# Redesigning a minibinder against a Clostridium NUMOD4 domain-containing protein

The target was a NUMOD4 domain-containing protein from Clostridium.

Target sequence: MLLKIPGYNNYFLSDDGRVFNKDMKELKLRQFKNTSYVRLSKDGIRKTLSVNKLLFDIYNLQETHLPLGDDEIGVRYNYSHYFFTNKLRCYNVKTRRFLKPIIRNDYISYSLCINKRKTVVYPLNYLRSFFKEDNLCV

Starting binder: SMSRREILALILAGAVRLASRRRRGAASEELEELERALEEIRRRVKEGGYTPEVRRRARRFARRLKRYRRRQ

Predicted structure:
């Protein structure tokens, strides 16, 4: 699935984090730590954008393809093909399957495979990481 | 019904989703209503914890947010 990048009429983002121009040529991404960056041209000026932030902004608003329950909403994990839900589930868009949770002392985590590297992520901690205020919710 | 952690996750996920809409410049009466609904849930949790009323409001909010998303 390809969606137009808001503010950049000639560029499109896939749900797996690839960026294409209007001729459907895939752009090269620059890697920095655990995130990818893309350079886009707007009005003759080149800007560097975080692919993770683009995936969050574009696909979290356009997640009609996720097989979620009626009262279930999801948030993409960074620039990956994984979504966490408010039911603390993890959906893999590439395999179209929910992951099996790792449950330890009432904590729920998932082993994600991104760029052939495994990482363990806690959905609730990830969701809290968007907020710097400790008193957002108990 | 939803557990305490699921209600917390819904509040956080909802806040993330609505903030993303605002960052993209979205402005509508429906968005404002959703933001107020979420703030009311957050306030009730702070005041009285994870009551049955909070659970009912959280479920309703998630359905409204999902409906709002589909109208894009």

All structures and binding effects here are computed estimates that only experiments could confirm.

## The target's Asn86 loop and nearby surfaces

The first trial, L10E, replaced a leucine in the binder's first helix that rested against the target's Asn86. The variant ranked far worse than the starting design and could not be placed reliably on the target. A charged carboxylate may be costly in a spot that had sheltered a nonpolar side chain.

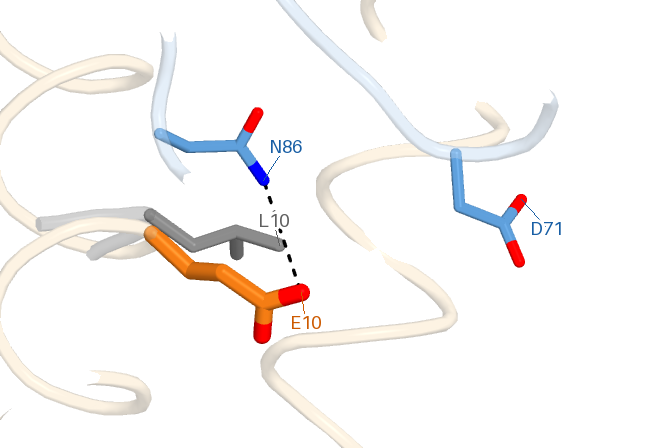
L10E near the target's Asp71 and Asn86, with the old side chain in gray, the new one in orange and target residues in blue. Dashes in these pictures mark polar contacts in a single prediction; the discussion ignores those that don't recur across predictions.

The second trial combined R42G and A62G. Arg42, in the binder's second helix, had touched the target's Cys137, and Ala62, in the third, its Asp71. The pair came out far behind in the prediction, with no dependable pose. Glycine removes side-chain contacts and tends to loosen helices, so either change could have contributed.

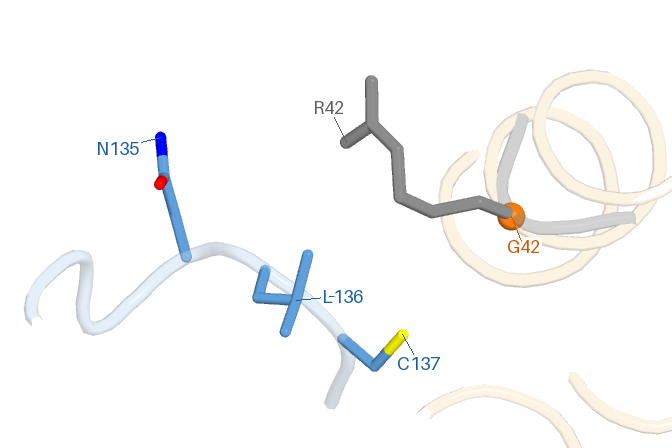
R42G near the target's Asn135, Leu136 and Cys137, with the variant laid onto the earlier design's pose.

Next came L10F with R69I. Leu10 lay against the target's Asn86, while Arg69, in the third helix, touched its Leu61 and formed a salt bridge with its Glu63. This variant was far inferior by the score, and its placement was uncertain. The ring may have been too bulky, or the lost charge pair may have mattered.

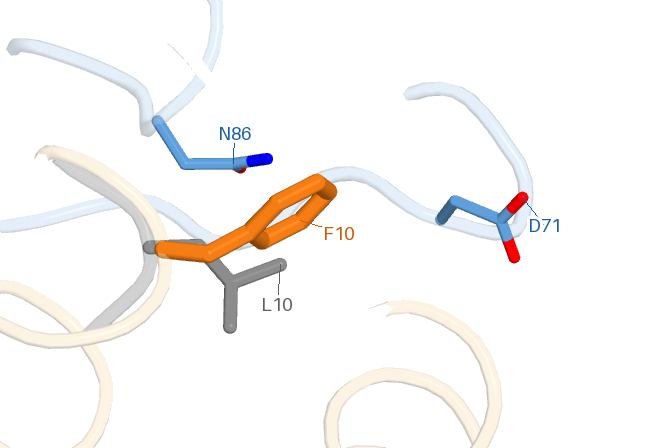
L10F beside the target's Asp71 and Asn86.

L12F and R63S changed a first-helix leucine nestled among the target's Leu127, Arg128, Phe131 and Leu136, and a third-helix arginine lying along its Asp71. The design ranked worse and lacked a trustworthy pose. Crowding at position 12 and lost contact at 63 were both plausible causes.

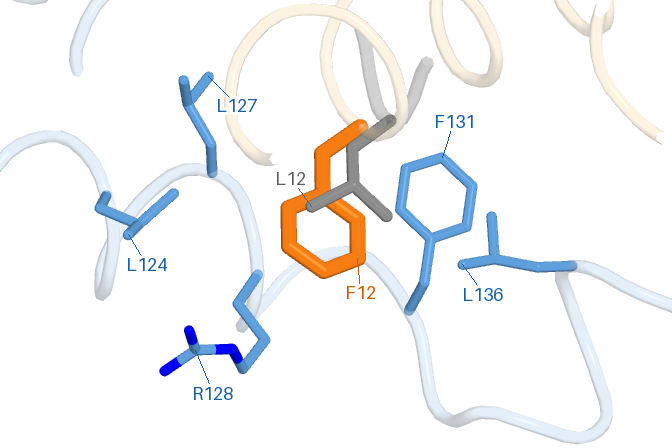
L12F among the target's Leu124, Leu127, Arg128, Phe131 and Leu136.

G14T and R23H both altered the first helix, where Gly14 grazed the target's Ile73 and Arg23 formed a salt bridge with its Asp57. The result was expected to be a much weaker binder, and no clear arrangement emerged. Threonine adds a branch where there may be little room, while the shorter, mostly neutral histidine is a poor substitute in a salt bridge.

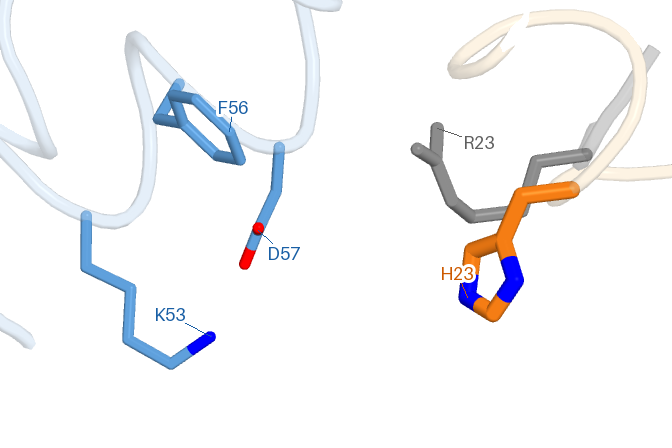
R23H near the target's Lys53, Phe56 and Asp57.

A9P and A13Q replaced first-helix alanines that touched the target's Asn86 and Ile73, respectively. The variant ranked far worse, again without a reliable pose. Proline interrupts a helix's backbone hydrogen bonds and glutamine needs more space than alanine, so either might have spoiled the fit.

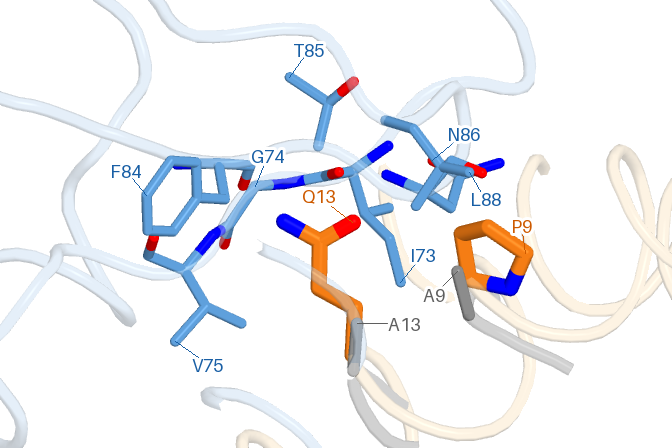
A13Q and A9P near the target's Ile73, Val75, Asn86 and Leu88, with the variant laid onto the earlier design's pose.

## The target's Leu124 helix and Asp71 loop

L8E changed a first-helix leucine that contacted the target's Leu124 and Val138. It came out ahead in the prediction and became the best design so far. Glu8 still touched Leu124 and formed a salt bridge with the target's Arg128, while the binder's Arg5 also reached Leu124. The site probably suited a side chain with a nonpolar stem and a polar tip.

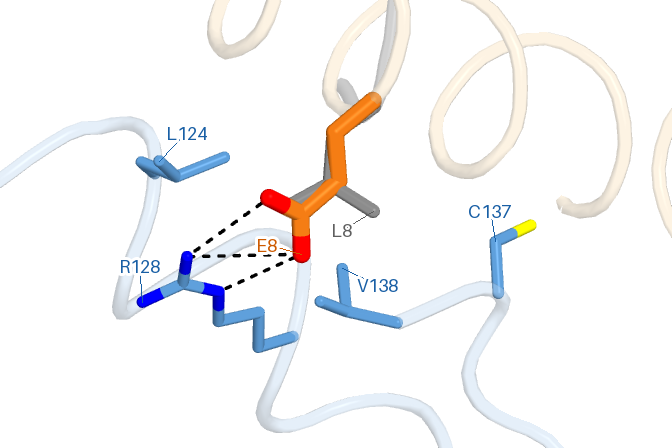
L8E with the target's Leu124, Arg128, Cys137 and Val138.

On that background, A62Q enlarged an alanine that sat against the target's Asp71 and Ile73. The variant was inferior by the score. Gln62 of the binder hydrogen-bonded to the Asp71 backbone, but the pose shifted. Some contacts formed elsewhere, while the binder's Glu6 left the target's Lys87, Arg59 lost its salt bridge to Asp71, and Lys66 lost its bond to the target's Gly69 backbone. Making room for glutamine seemingly cost more than it returned.

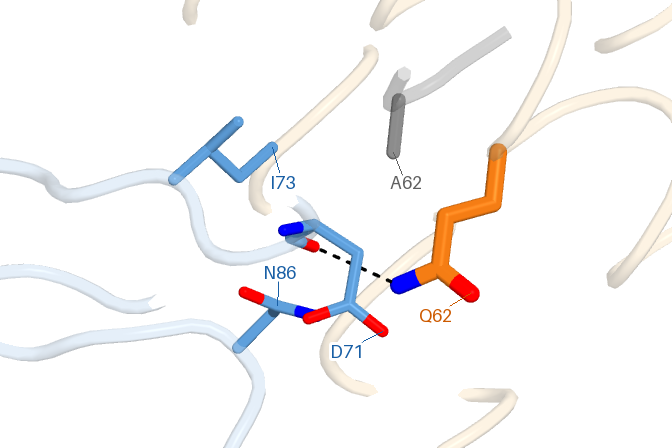
A62Q beside the target's Asp71, Ile73 and Asn86.

R5V and A9H came next. Arg5, early in the first helix, hydrogen-bonded to the backbone of the target's Asp106 and touched its Tyr107 and Leu124, while Ala9 met its Asn86. The pair ranked far worse. The binder took a different pose, with Val5 against the target's Leu124 and Glu133, and His9 against its Tyr107, Ile108 and Leu124, bonding to the Ile108 backbone. Valine's side chain cannot donate a hydrogen bond, and histidine may not have fitted alanine's place.

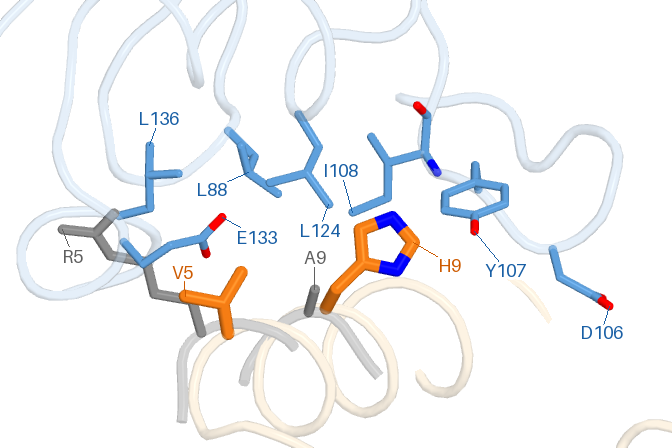
R5V and A9H near the target's Asp106, Tyr107, Ile108, Leu124 and Glu133, with the old binder laid onto the new pose.

## The target's Phe130, Phe131 and Phe56

V16I and R17L altered the middle of the first helix. Val16 touched the target's Leu3, Gln62, Val75, Phe130 and Phe131. Arg17 touched the target's Gln62 and Ile73, bonded to the backbone of its Gln62 and Gly74, and paired with its Glu63. The variant was expected to be a stronger binder, and both mutations were carried forward. Ile16 lay against the target's Leu127, Phe130 and Phe131, and Leu17 against its Val75. Better nonpolar packing may have outweighed the lost polar bonds, though neither change was tested alone.

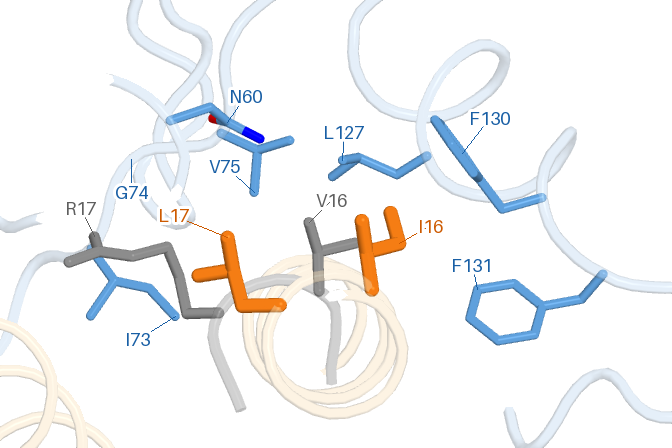
V16I and R17L near the target's Ile73, Val75, Leu127, Phe130 and Phe131.

S20E changed a serine one helical turn further along that had no consistent target contact. The ranking stayed about the same, so Ser20 remained. Glu20 reached the target's Phe56, but an aromatic ring offers a carboxylate little, which may explain the tie.

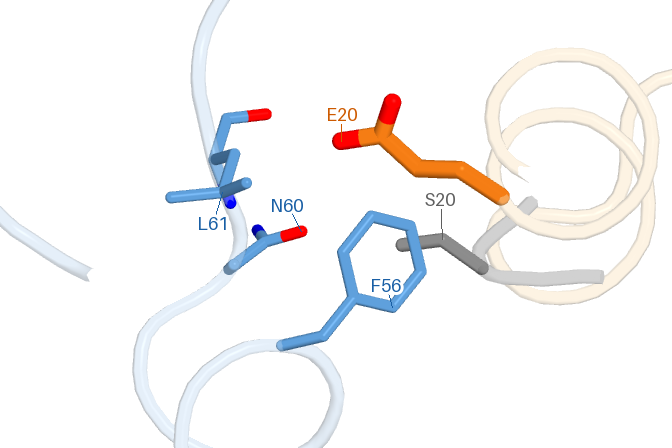
S20E near the target's Phe56, Asn60 and Leu61.

I16E and R59K replaced the isoleucine that met the target's Leu127, Phe130 and Phe131, and a third-helix arginine resting on its Asp71. The design came out far behind in the prediction. Glu16 kept the phenylalanines but lost Leu127, and Lys59 only brushed Asp71. Burying a charge against aromatic rings was the likelier problem, although the lysine may have contributed.

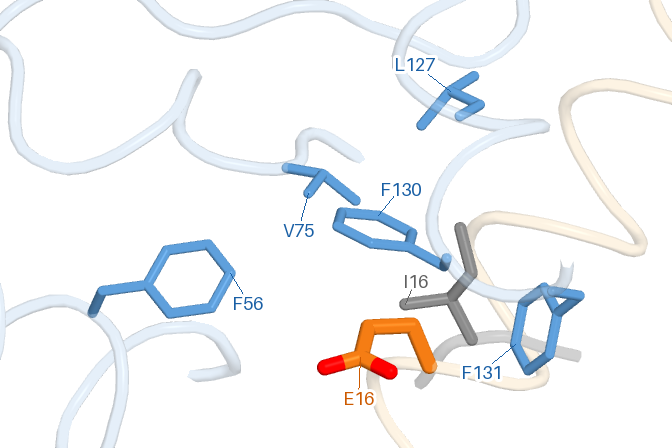
I16E among the target's Phe56, Val75, Leu127, Phe130 and Phe131.

A15F and R24K changed two first-helix residues, an alanine touching the target's Phe131 and an arginine salt-bridged to its Asp57. The variant was about level by the score and was not kept. Phe15 still met Phe131, Lys24 found no lasting partner, and the binder's Tyr50 reached the target's Val138. Either both changes mattered little or their effects cancelled.

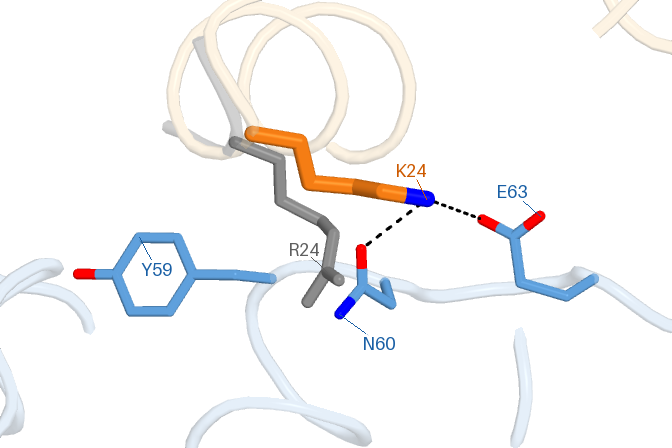
R24K near the target's Tyr59, Asn60 and Glu63, with the old binder laid onto the new pose.

## The target's Asp106 and Asp70–Ile73 loops

R5H was paired with K66A. Arg5 bonded to the backbone of the target's Asp106 and touched its Leu124, while Lys66, in the third helix, touched its Asp70 and bonded to its Glu72 backbone. The pair ranked better and became the best design so far. His5 kept the Asp106 bond and lay against the target's Tyr107 and Leu124, and Ala66 met its Asp71. The binder's Ala9 gained the target's Leu88 and Arg24 bonded to its Asp57 backbone, while Leu10 and Leu17 lost the target's Ile73 and Val75, respectively. Shorter side chains may have allowed a closer fit, but the credit could not be divided.

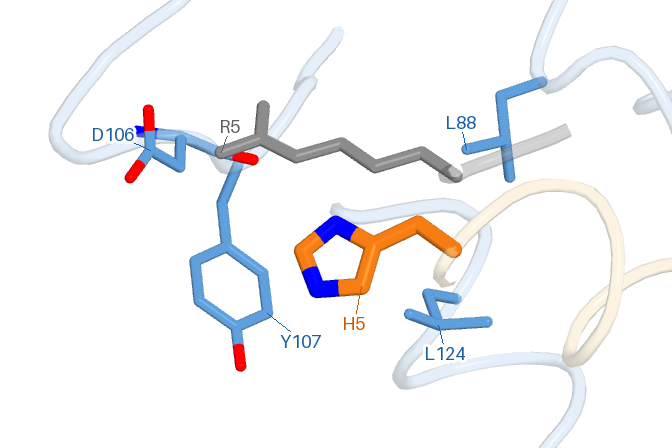
R5H with the target's Leu88, Asp106, Tyr107 and Leu124.

A13S and A62G changed alanines touching the target's Ile73 and Asp71, respectively. This version was predicted to be a weaker binder. Ser13 still met Ile73, but Gly62 scarcely reached Asp71, and the binder's Arg69 lost its hold on the target's Gln62. A hydroxyl beside a nonpolar residue, a more flexible third helix, or both may have been responsible.

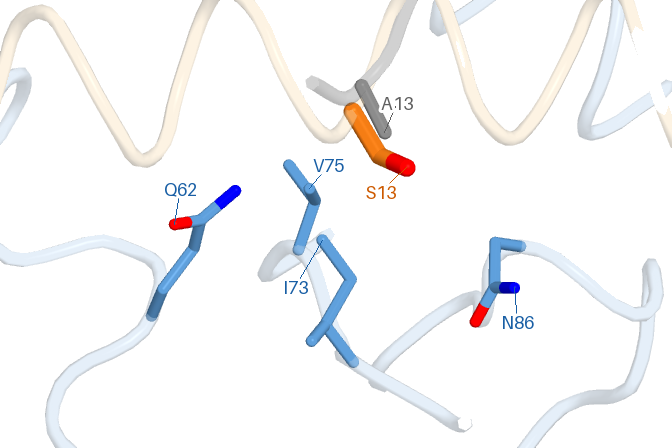
A13S near the target's Gln62, Ile73, Val75 and Asn86.

## Around the target's Arg128 and Leu136

E8Q and L12Q replaced the glutamate that touched the target's Leu124 and paired with its Arg128, and the leucine set against its Leu127, Arg128 and Phe131. The variant ranked far worse. Gln8 kept Leu124 and hydrogen-bonded to Arg128, while Gln12 kept leucine's neighbors and added the target's Leu136. With the contacts largely intact, the loss probably reflected their chemistry: an amide in a greasy pocket, a weakened link to Arg128, or both.

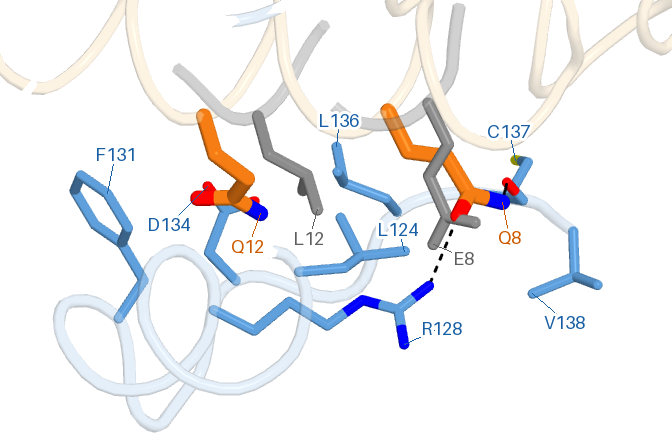
L12Q and E8Q near the target's Leu124, Arg128, Phe131 and Leu136.

R42Y changed an arginine that by now only skimmed the target's Asn135 and Cys137. It came out about even in the prediction and was not adopted. Tyr42 leaned on the target's Leu136, while the binder's Arg69 lost its bond to the backbone of the target's Gln62. Position 42 appeared peripheral.

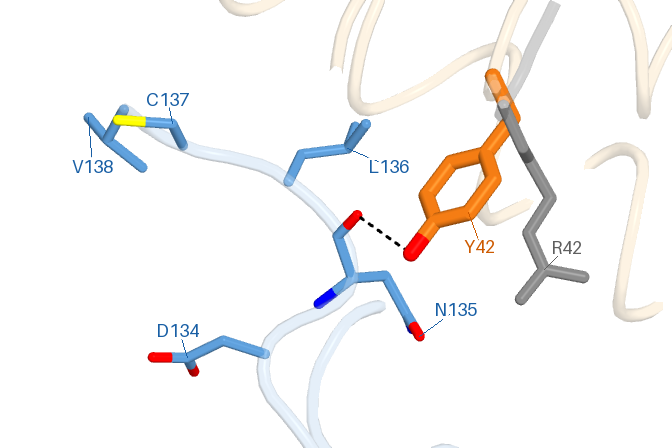
R42Y near the target's Asn135, Leu136 and Cys137.

E8Q was then combined with R63Y, again replacing the glutamate beside the target's Leu124 and Arg128, along with an arginine lying on its Asp71. The design ranked about the same and was not kept. Gln8 hydrogen-bonded to Arg128 but left Leu124, and Tyr63 spanned the target's Asp70 and Asp71. Unless tyrosine masked a loss, position 8 did not need a charge, which pointed to L12Q as the main cause of the earlier drop.

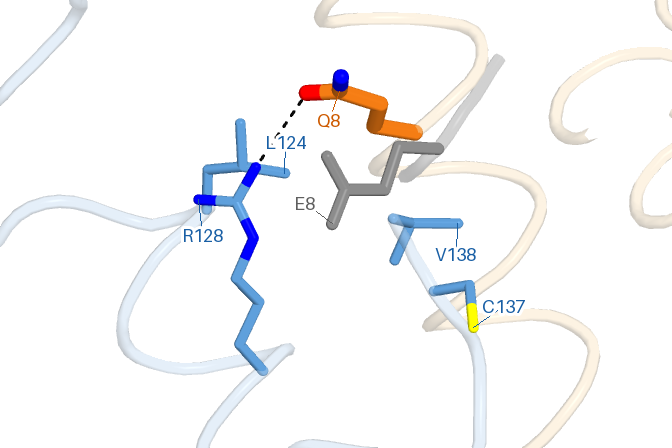
E8Q with the target's Leu124, Arg128, Cys137 and Val138.

## What the target wants from a binder

The best design overall carried R5H, L8E, V16I, R17L and K66A. It ranked far better than the start, and its interface was predicted with confidence.

Final binder: SMSRHEIEALILAGAILLASRRRRGAASEELEELERALEEIRRRVKEGGYTPEVRRRARRFARRLARYRRRQ

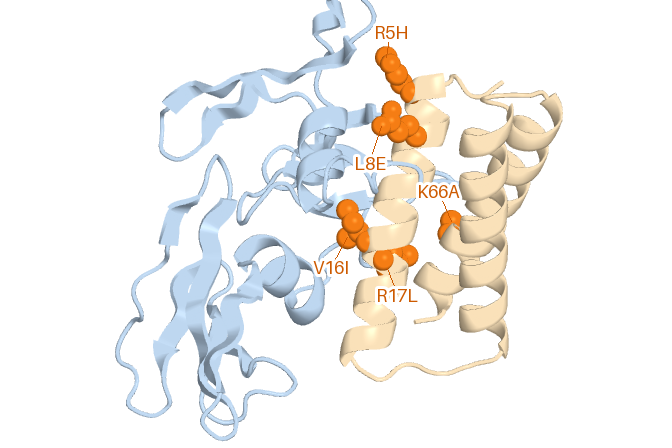
The whole final complex, with the target in pale blue, the binder in pale orange and side chains that differ from the start as orange spheres.

The predictions favor a first helix with a nonpolar center, placing Leu12 and Ile16 against the target's patch of Leu127, Phe130 and Phe131. They favor polar partners beside it: a hydrogen-bond donor such as His5 for the target's Asp106 backbone, and glutamate, or perhaps glutamine, at position 8 for its Arg128. Only L8E improved the ranking in isolation, so the support for His5, Ile16, Leu17 and Ala66 is shared within their pairs.

Along the target's Asp71, Ile73 and Asn86, the modelled fit favors alanine at binder positions 9, 13 and 62 and leucine at 10. Arg23 and Arg69 supply polar contacts near the target's Asp57 and Gln62, respectively, while positions 15, 20, 24 and 42 appear more forgiving.

The predictions argue against a charge at 10, and against enlarging the alanine at 62. On the less certain evidence of paired mutations, they also discourage polar side chains at 12 and 16, added bulk at 9, 12 and 13, and introducing proline or glycine into the contacting helices.